# Antibody Fv variants against an Actinomycetaceae thioesterase superfamily protein

The target was a thioesterase superfamily protein from Actinomycetaceae.

Target sequence: MTRDVLTINDAELAARMQVTVLSASVSEVVEQIPTAGSLQPFGVLHGGANAFLVEDAASRLALLNAPEGRIAVGTELNISQLAPNLTGTATAYAKVIRAGHRSLTAHVDIVDAENELTATGRMTCVFIRQPGQ

Starting Fv, numbered sequentially along each chain: VH: QITLKESGPTLVKPTQTLTLTCTFSGFSLSDVGMVASWIRQPPGKALEWLASIWVTRLERYNPSLKSRLTVTKDTSKNQVVLTMTNMDPVDTATYYCARNRKGGFAYWGQGTLVTVSS VL: DIQMTQSPSSLSTSVGDRVTITCRASQDISNKLAWYQQKPGKAPKLLIYDASKLQSGVASRFSGSGSGTDFTFTISSLQPEDVATYFCQQFGPLYLTFGQGTKLEIK

The two are predicted to dock like this:
Amino acid sequence: MTRDVLTINDAELAARMQVTVLSASVSEVVEQIPTAGSLQPFGVLHGGANAFLVEDAASRLALLNAPEGRIAVGTELNISQLAPNLTGTATAYAKVIRAGHRSLTAHVDIVDAENELTATGRMTCVFIRQPGQ
Amino acid sequence: QITLKESGPTLVKPTQTLTLTCTFSGFSLSDVGMVASWIRQPPGKALEWLASIWVTRLERYNPSLKSRLTVTKDTSKNQVVLTMTNMDPVDTATYYCARNRKGGFAYWGQGTLVTVSS
Amino acid sequence: DIQMTQSPSSLSTSVGDRVTITCRASQDISNKLAWYQQKPGKAPKLLIYDASKLQSGVASRFSGSGSGTDFTFTISSLQPEDVATYFCQQFGPLYLTFGQGTKLEIK
């Protein structure tokens, strides 16, 4: 297995968002970002940062579930923004709703540093052959 | 005014399953946030966190007890339920439900003592 | 798993004295620490959250400080009604853990 969600290339968006993976398994991914650097003009965490967390946590979870020789690509993301985050972190908990041979659907909840729910979402990924494989 | 109240059996035999219910007043389970946590305290000993549940399906468990614990909610009854399997005398404790606010458990039930013995 | 170690485990002192209780986390928890007071037969009462912020309705003689791994709880002038057990608690994203407690008595 050449996939390693804990060593994802940090030169790109995940590095810019300062993602820290706190826990990862085939059933759940927990990751966190600081809110500093992702605030909207009024000092609250930008809703787009929550959407990024849904995408990133679910993608890592899907990759851990991908059949050998395949990668996961997102095909649908939804999010409901439930409360402002005025704290210092946002934490995403991604869990499998359904994993099949061709796809995975994950549920993602996001909490602030006080463990209050701030967003909830769902993402579907499909498994495709790894390019050059 | 927010209140929480634990209910359930006070005596359980070894190996049986404990089911405890936390009932909320002054607060709807449909509100945003962490709904409730379960915490226990053996007589004369430290508090031990068992589980937390959010308004969604997010649940967290004490990793040393995870295989024995299930937390669920019933929004129509404004209740959270803890189930703990394979009870043993060492599980004798006062069981509390609590709700966090601002990074601490600001609201607690009065607790219910559960004794596990033959 | 994050362990919380309180010191001392018990303390006996006089009315009017300054009381200091420490709590050490096994890893960095930033400022995500709470302090509770528990009297016999009662549920815990939240005194301090975010390491240093006083909960509404709590007397100003109670205070907290620290960040990272080392935290301190202080009663500036002990009152008779402060006889209780005091607990720290980390409030992290994976697990919630309590310190073992400090029993405070008056001489």

Every structure and binding effect described here was predicted by computation, and none was measured.

## Design 1: VH L58Q

In this model, VH L58Q appeared to leave the Fv far worse at binding than the starting design, which remained the incumbent. Leu58, in CDR-H2, had rested against target Tyr93 and Asp109. Glutamine hydrogen-bonded to the Tyr93 backbone instead and lay against target Lys95, His107 and Asp109.

Elsewhere, VH Trp54 and Asn100 lost their hydrogen bonds to target Asn115 and Glu116, respectively, and VH Thr56 left target Leu117. The new contacts probably could not repay these losses and the missing nonpolar cover on Tyr93.

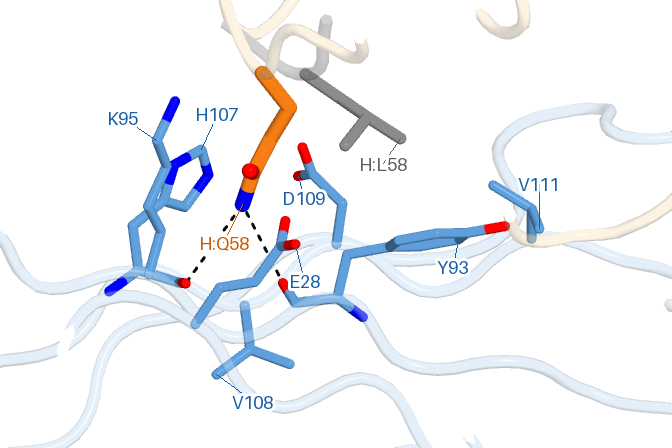
VH L58Q, with the old side chain in gray, the new one in orange and target residues, including Tyr93, Lys95 and Asp109, in blue. These views use one predicted model apiece and draw its polar contacts as dashes; the text goes by what most predictions agree on, which may be fewer bonds.

## Design 2: VH W54F

For predicted binding, VH W54F was highly detrimental. Trp54, in CDR-H2, had packed against target Val111 and Asn115 and hydrogen-bonded to the Asn115 backbone. Phenylalanine is smaller and lacks the indole NH donor, so either difference could have mattered. The variant could not be placed reliably on the target, leaving no new contacts to compare.

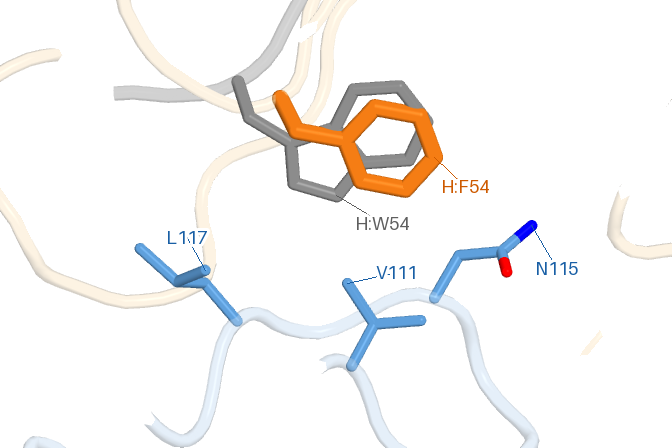
VH W54F with target Val111, Asn115 and Leu117.

## Design 3: VH L58Y

VH L58Y gave a likely poorer binder than the incumbent, by prediction. Tyrosine kept leucine's contacts with target Tyr93 and Asp109, reached Lys95 and His107, and hydrogen-bonded to Glu28. VH Arg101 also gained a salt bridge to target Glu116.

However, VH Asn100 lost its bond to that glutamate, VH Thr56 left target Leu117, and VL Pro93 left target Thr91. Both replacements for Leu58 had disturbed other contacts, suggesting that compact leucine let the surrounding loops sit better.

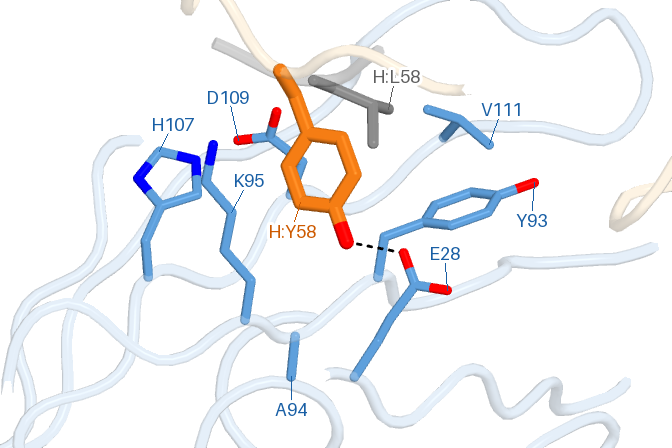
VH L58Y with target Glu28, Tyr93, Lys95, His107 and Asp109.

## Design 4: VL F91L

In the model, VL F91L left binding about the same, and it was not kept. Leucine lay against target Asn115 as phenylalanine had, so this CDR-L3 contact apparently needed no ring. VH Arg101 gained a salt bridge to target Glu116, perhaps offsetting the loss of hydrogen bonds from VH Asn100 to target Glu114 and Glu116.

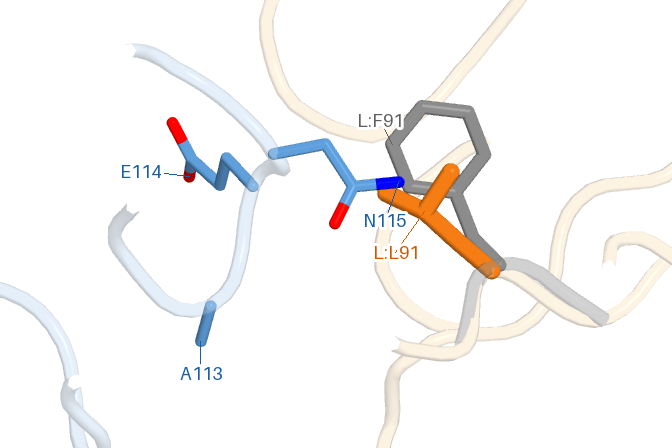
VL F91L with target Ala113, Glu114 and Asn115.

## Design 5: VH E59G

As far as computed binding went, VH E59G was strongly detrimental. Glu59, in CDR-H2, had only grazed target Lys95. Glycine formed a backbone hydrogen bond to that lysine, and VH Leu58 gained contact with it too, so the contacts did not explain the result. Glycine's flexibility may have made the loop costlier to hold in shape.

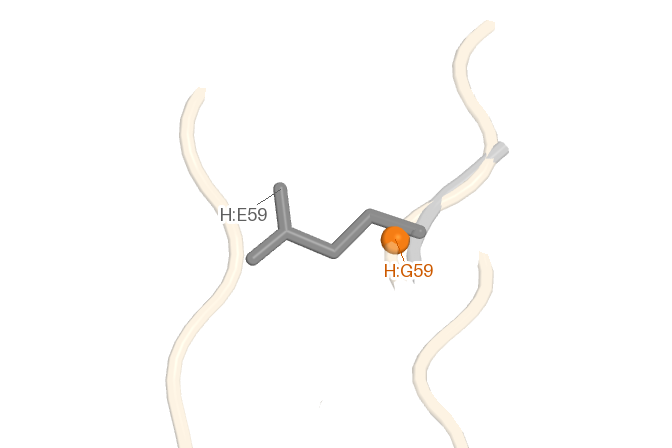
VH E59G, with no target residue near enough to be drawn.

## Design 6: VL F91Y

VL F91Y was predicted to be on par with the incumbent and was not carried forward. Phenylalanine had packed against target Asn115, whereas tyrosine only brushed Ala113 and Asn115. The added hydroxyl found no evident partner on the target, and the lighter contact seemed to cost little.

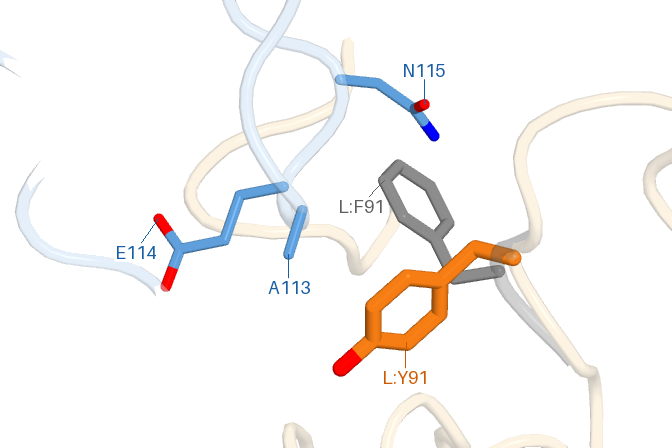
VL F91Y with target Ala113, Glu114 and Asn115.

## Design 7: VL L96W

In this model, VL L96W appeared to make the Fv better at binding, and the design became the incumbent. Leu96, in CDR-L3, had scarcely reached target Asn115, while tryptophan packed against it. The larger side chain plausibly filled space that leucine left open.

VH Thr56 also gained contact with target Thr120, although VH Trp54 stopped packing against target Asn115 and VH Asn100 lost its hydrogen bond to target Glu116.

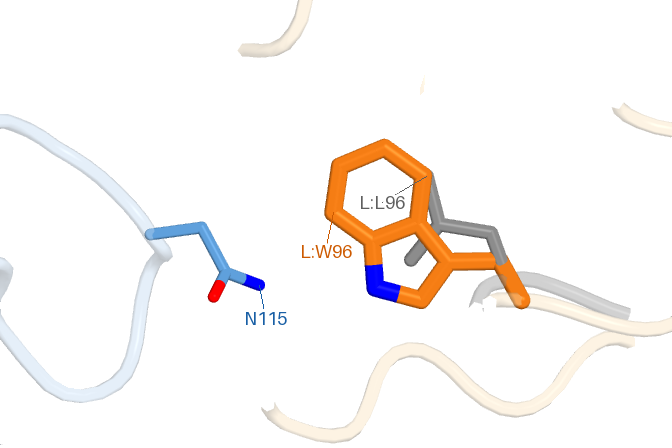
VL L96W with target Asn115.

## Design 8: VL K32I and VL P93H

For modelled binding, VL K32I and P93H together were highly detrimental, and both were dropped. In CDR-L1, Ile32 skimmed target Ala113 much as lysine had. In CDR-L3, Pro93 had lain against target Leu22 and Thr91, with a backbone hydrogen bond to target Tyr93, whereas histidine held no lasting contact. VH Thr56 also lost target Thr120. The contacts pointed toward the proline edit, but this design could not separate the two.

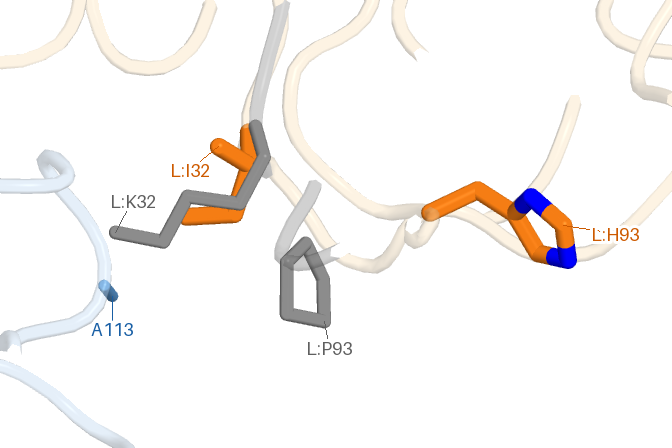
VL K32I and P93H with target Ala113, the old binder superimposed on the new pose.

## Design 9: VL F91Y

VL F91Y, now alongside Trp96, gave a better predicted binder and was carried into the incumbent. In this background, both phenylalanine and tyrosine hydrogen-bonded through their backbone to target Asn115. The gains lay at target Glu114, which formed a backbone-to-backbone hydrogen bond with VH Gly103 and came against VL Asp50.

Since the same edit had been neutral in design 6, its benefit seemed to depend on Trp96, perhaps through a shift in how the neighbouring loops sat.

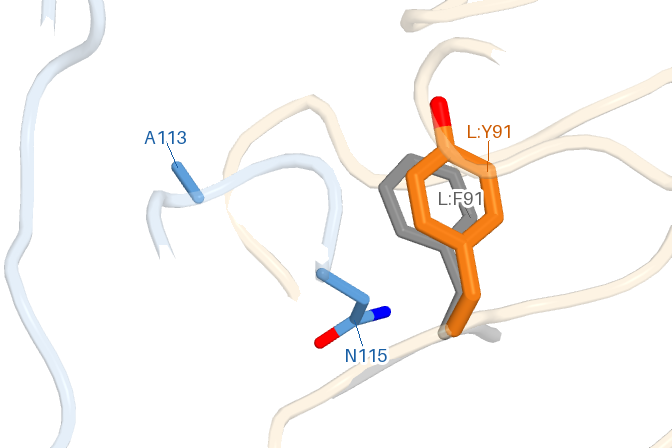
VL F91Y with target Ala113 and Asn115.

## Design 10: VL Y91L and VL L94I

In the model, VL Y91L with L94I left the Fv far worse at binding. Leu91 lost the backbone hydrogen bond to target Asn115 and made no persistent contact, while VH Gly103 lost its bond to target Glu114. Ile94, also in CDR-L3, retained leucine's contacts with target Leu22 and Val30. Position 91 was the likelier cause, but leucine had been tolerated there in design 4, and isoleucine's different branching could have contributed.

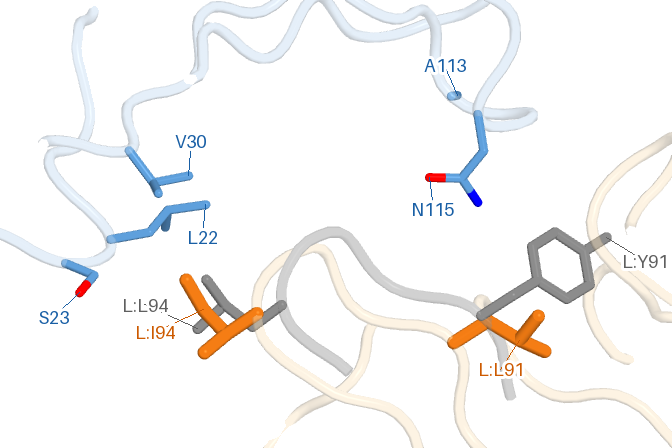
VL Y91L and L94I with target Leu22, Val30, Ala113 and Asn115.

## Design 11: VH R57D

As far as predicted binding went, VH R57D was neutral, and the incumbent stood. Arg57, in CDR-H2, had hydrogen-bonded through its backbone to target Lys95, which aspartate only grazed. Tolerance of a charge reversal suggested that this side chain contributed little.

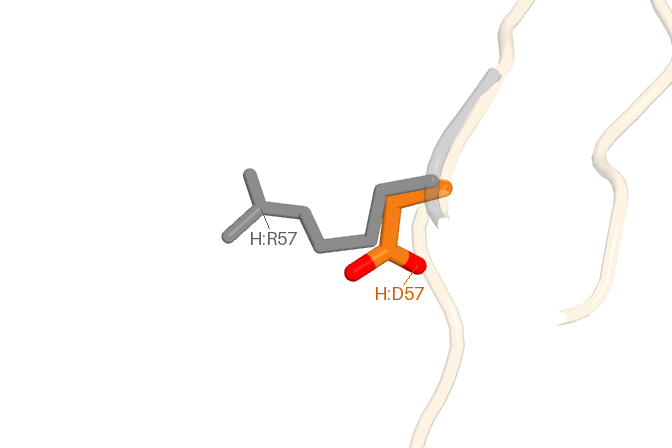
VH R57D, with no target residue near enough to be drawn.

## Design 12: VL W96Y

VL W96Y was predicted to give a poorer binder than the incumbent. Tyrosine replaced tryptophan's packing against target Asn115 with a hydrogen bond, and VL Pro93 regained contact with target Thr91. With both leucine and tyrosine faring worse than tryptophan, broad ring surface seemed to matter most here.

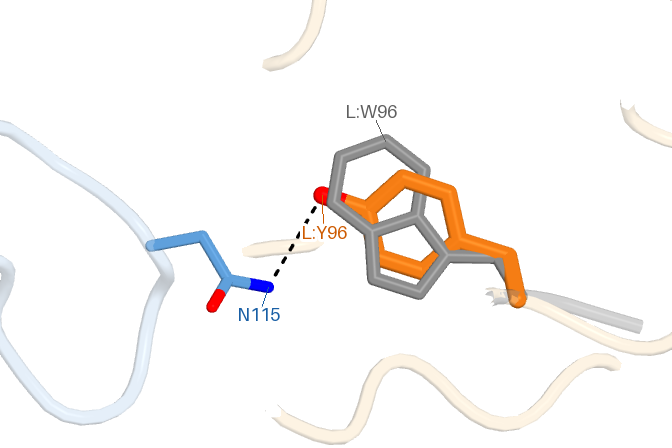
VL W96Y with target Asn115.

## Design 13: VL P93H

In this model, VL P93H alone appeared to leave the Fv far worse at binding. Proline had contacted target Leu22 and made a backbone hydrogen bond to target Tyr93, but the histidine variant yielded no trustworthy arrangement of the complex. Proline's rigid ring probably helped shape CDR-L3. This edit could have accounted for design 8, although the effect of K32I remained unknown.

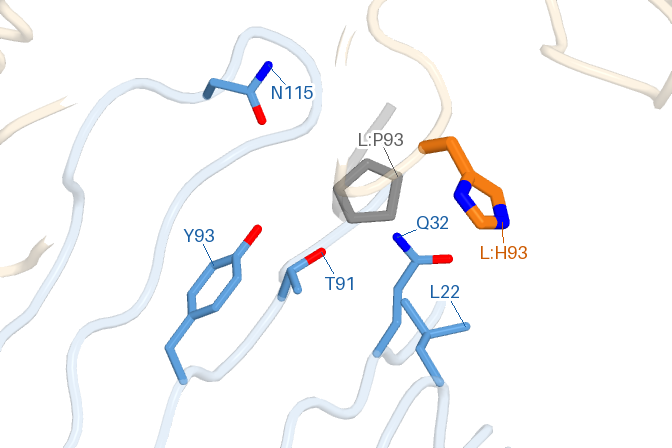
VL P93H superimposed on the earlier design's pose, with target Leu22, Thr91 and Tyr93.

## Design 14: VH R57N and VL K32R

For computed binding, VH R57N with VL K32R was beneficial, and both entered the incumbent. VH Asn57 lost the backbone hydrogen bond to target Lys95 and had no stable contact. VL Arg32 kept lysine's packing against target Ala113 and added hydrogen bonds to target Thr89 and the Ala113 backbone. Arginine's several donors suit such bridging and may explain the gain, but neither edit was tested alone.

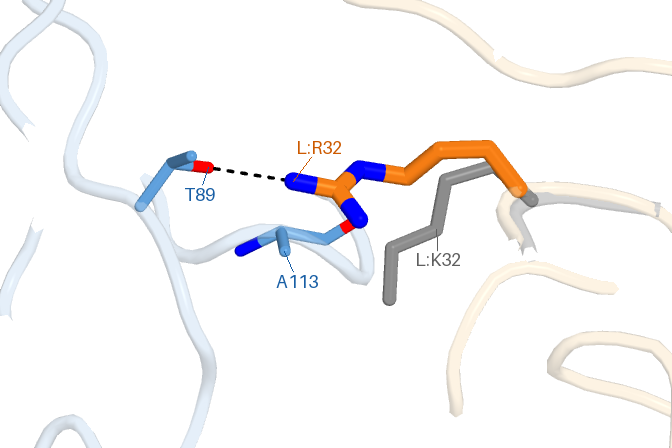
VL K32R with target Thr89 and Ala113.

## The best design and what the predictions favored

Design 14 was the best overall, with far better predicted binding than the start and a confidently modelled interface. It carried VH R57N and VL K32R, F91Y and L96W.

Final sequence: VH: QITLKESGPTLVKPTQTLTLTCTFSGFSLSDVGMVASWIRQPPGKALEWLASIWVTNLERYNPSLKSRLTVTKDTSKNQVVLTMTNMDPVDTATYYCARNRKGGFAYWGQGTLVTVSS VL: DIQMTQSPSSLSTSVGDRVTITCRASQDISNRLAWYQQKPGKAPKLLIYDASKLQSGVASRFSGSGSGTDFTFTISSLQPEDVATYFCQQYGPLYWTFGQGTKLEIK

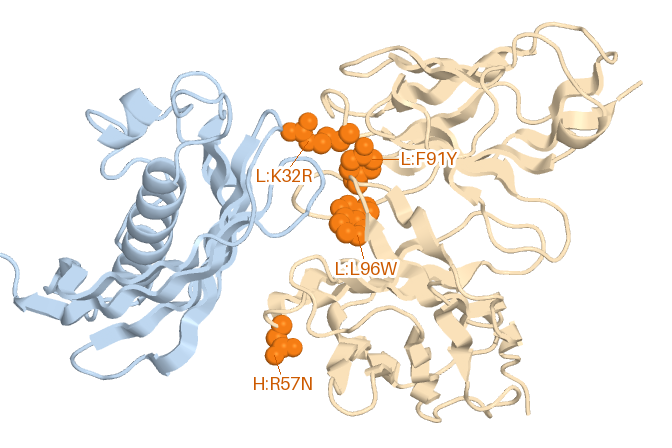
The final complex, with the target in pale blue, the binder in pale orange and side chains that differ from the start as orange spheres.

The predictions favored surrounding the target loop from Ala113 to Glu116. Around its Asn115, they preferred tryptophan at VH 54 for a hydrogen bond, tryptophan at VL 96 for packing and, with that in place, tyrosine at VL 91. VH Arg101 paired with target Glu116, and VH Gly103 bonded to the target Glu114 backbone. Arginine at VL 32, favored jointly with VH R57N, offered donors to target Thr89 and Ala113.

On the target's strands, they favored compact nonpolar side chains: VH Leu58 against target Tyr93, and VL Pro93 against target Leu22, with VL Leu94 alongside. VH Thr56 and Arg60, never varied, supplied polar partners for target Asp109 and Glu28. VH 57 appeared tolerant.

They disfavored shrinking either tryptophan, glutamine or tyrosine at VH 58, glycine at VH 59 and histidine at VL 93. A new hydrogen bond often failed to improve predicted binding when it came at the expense of existing packing.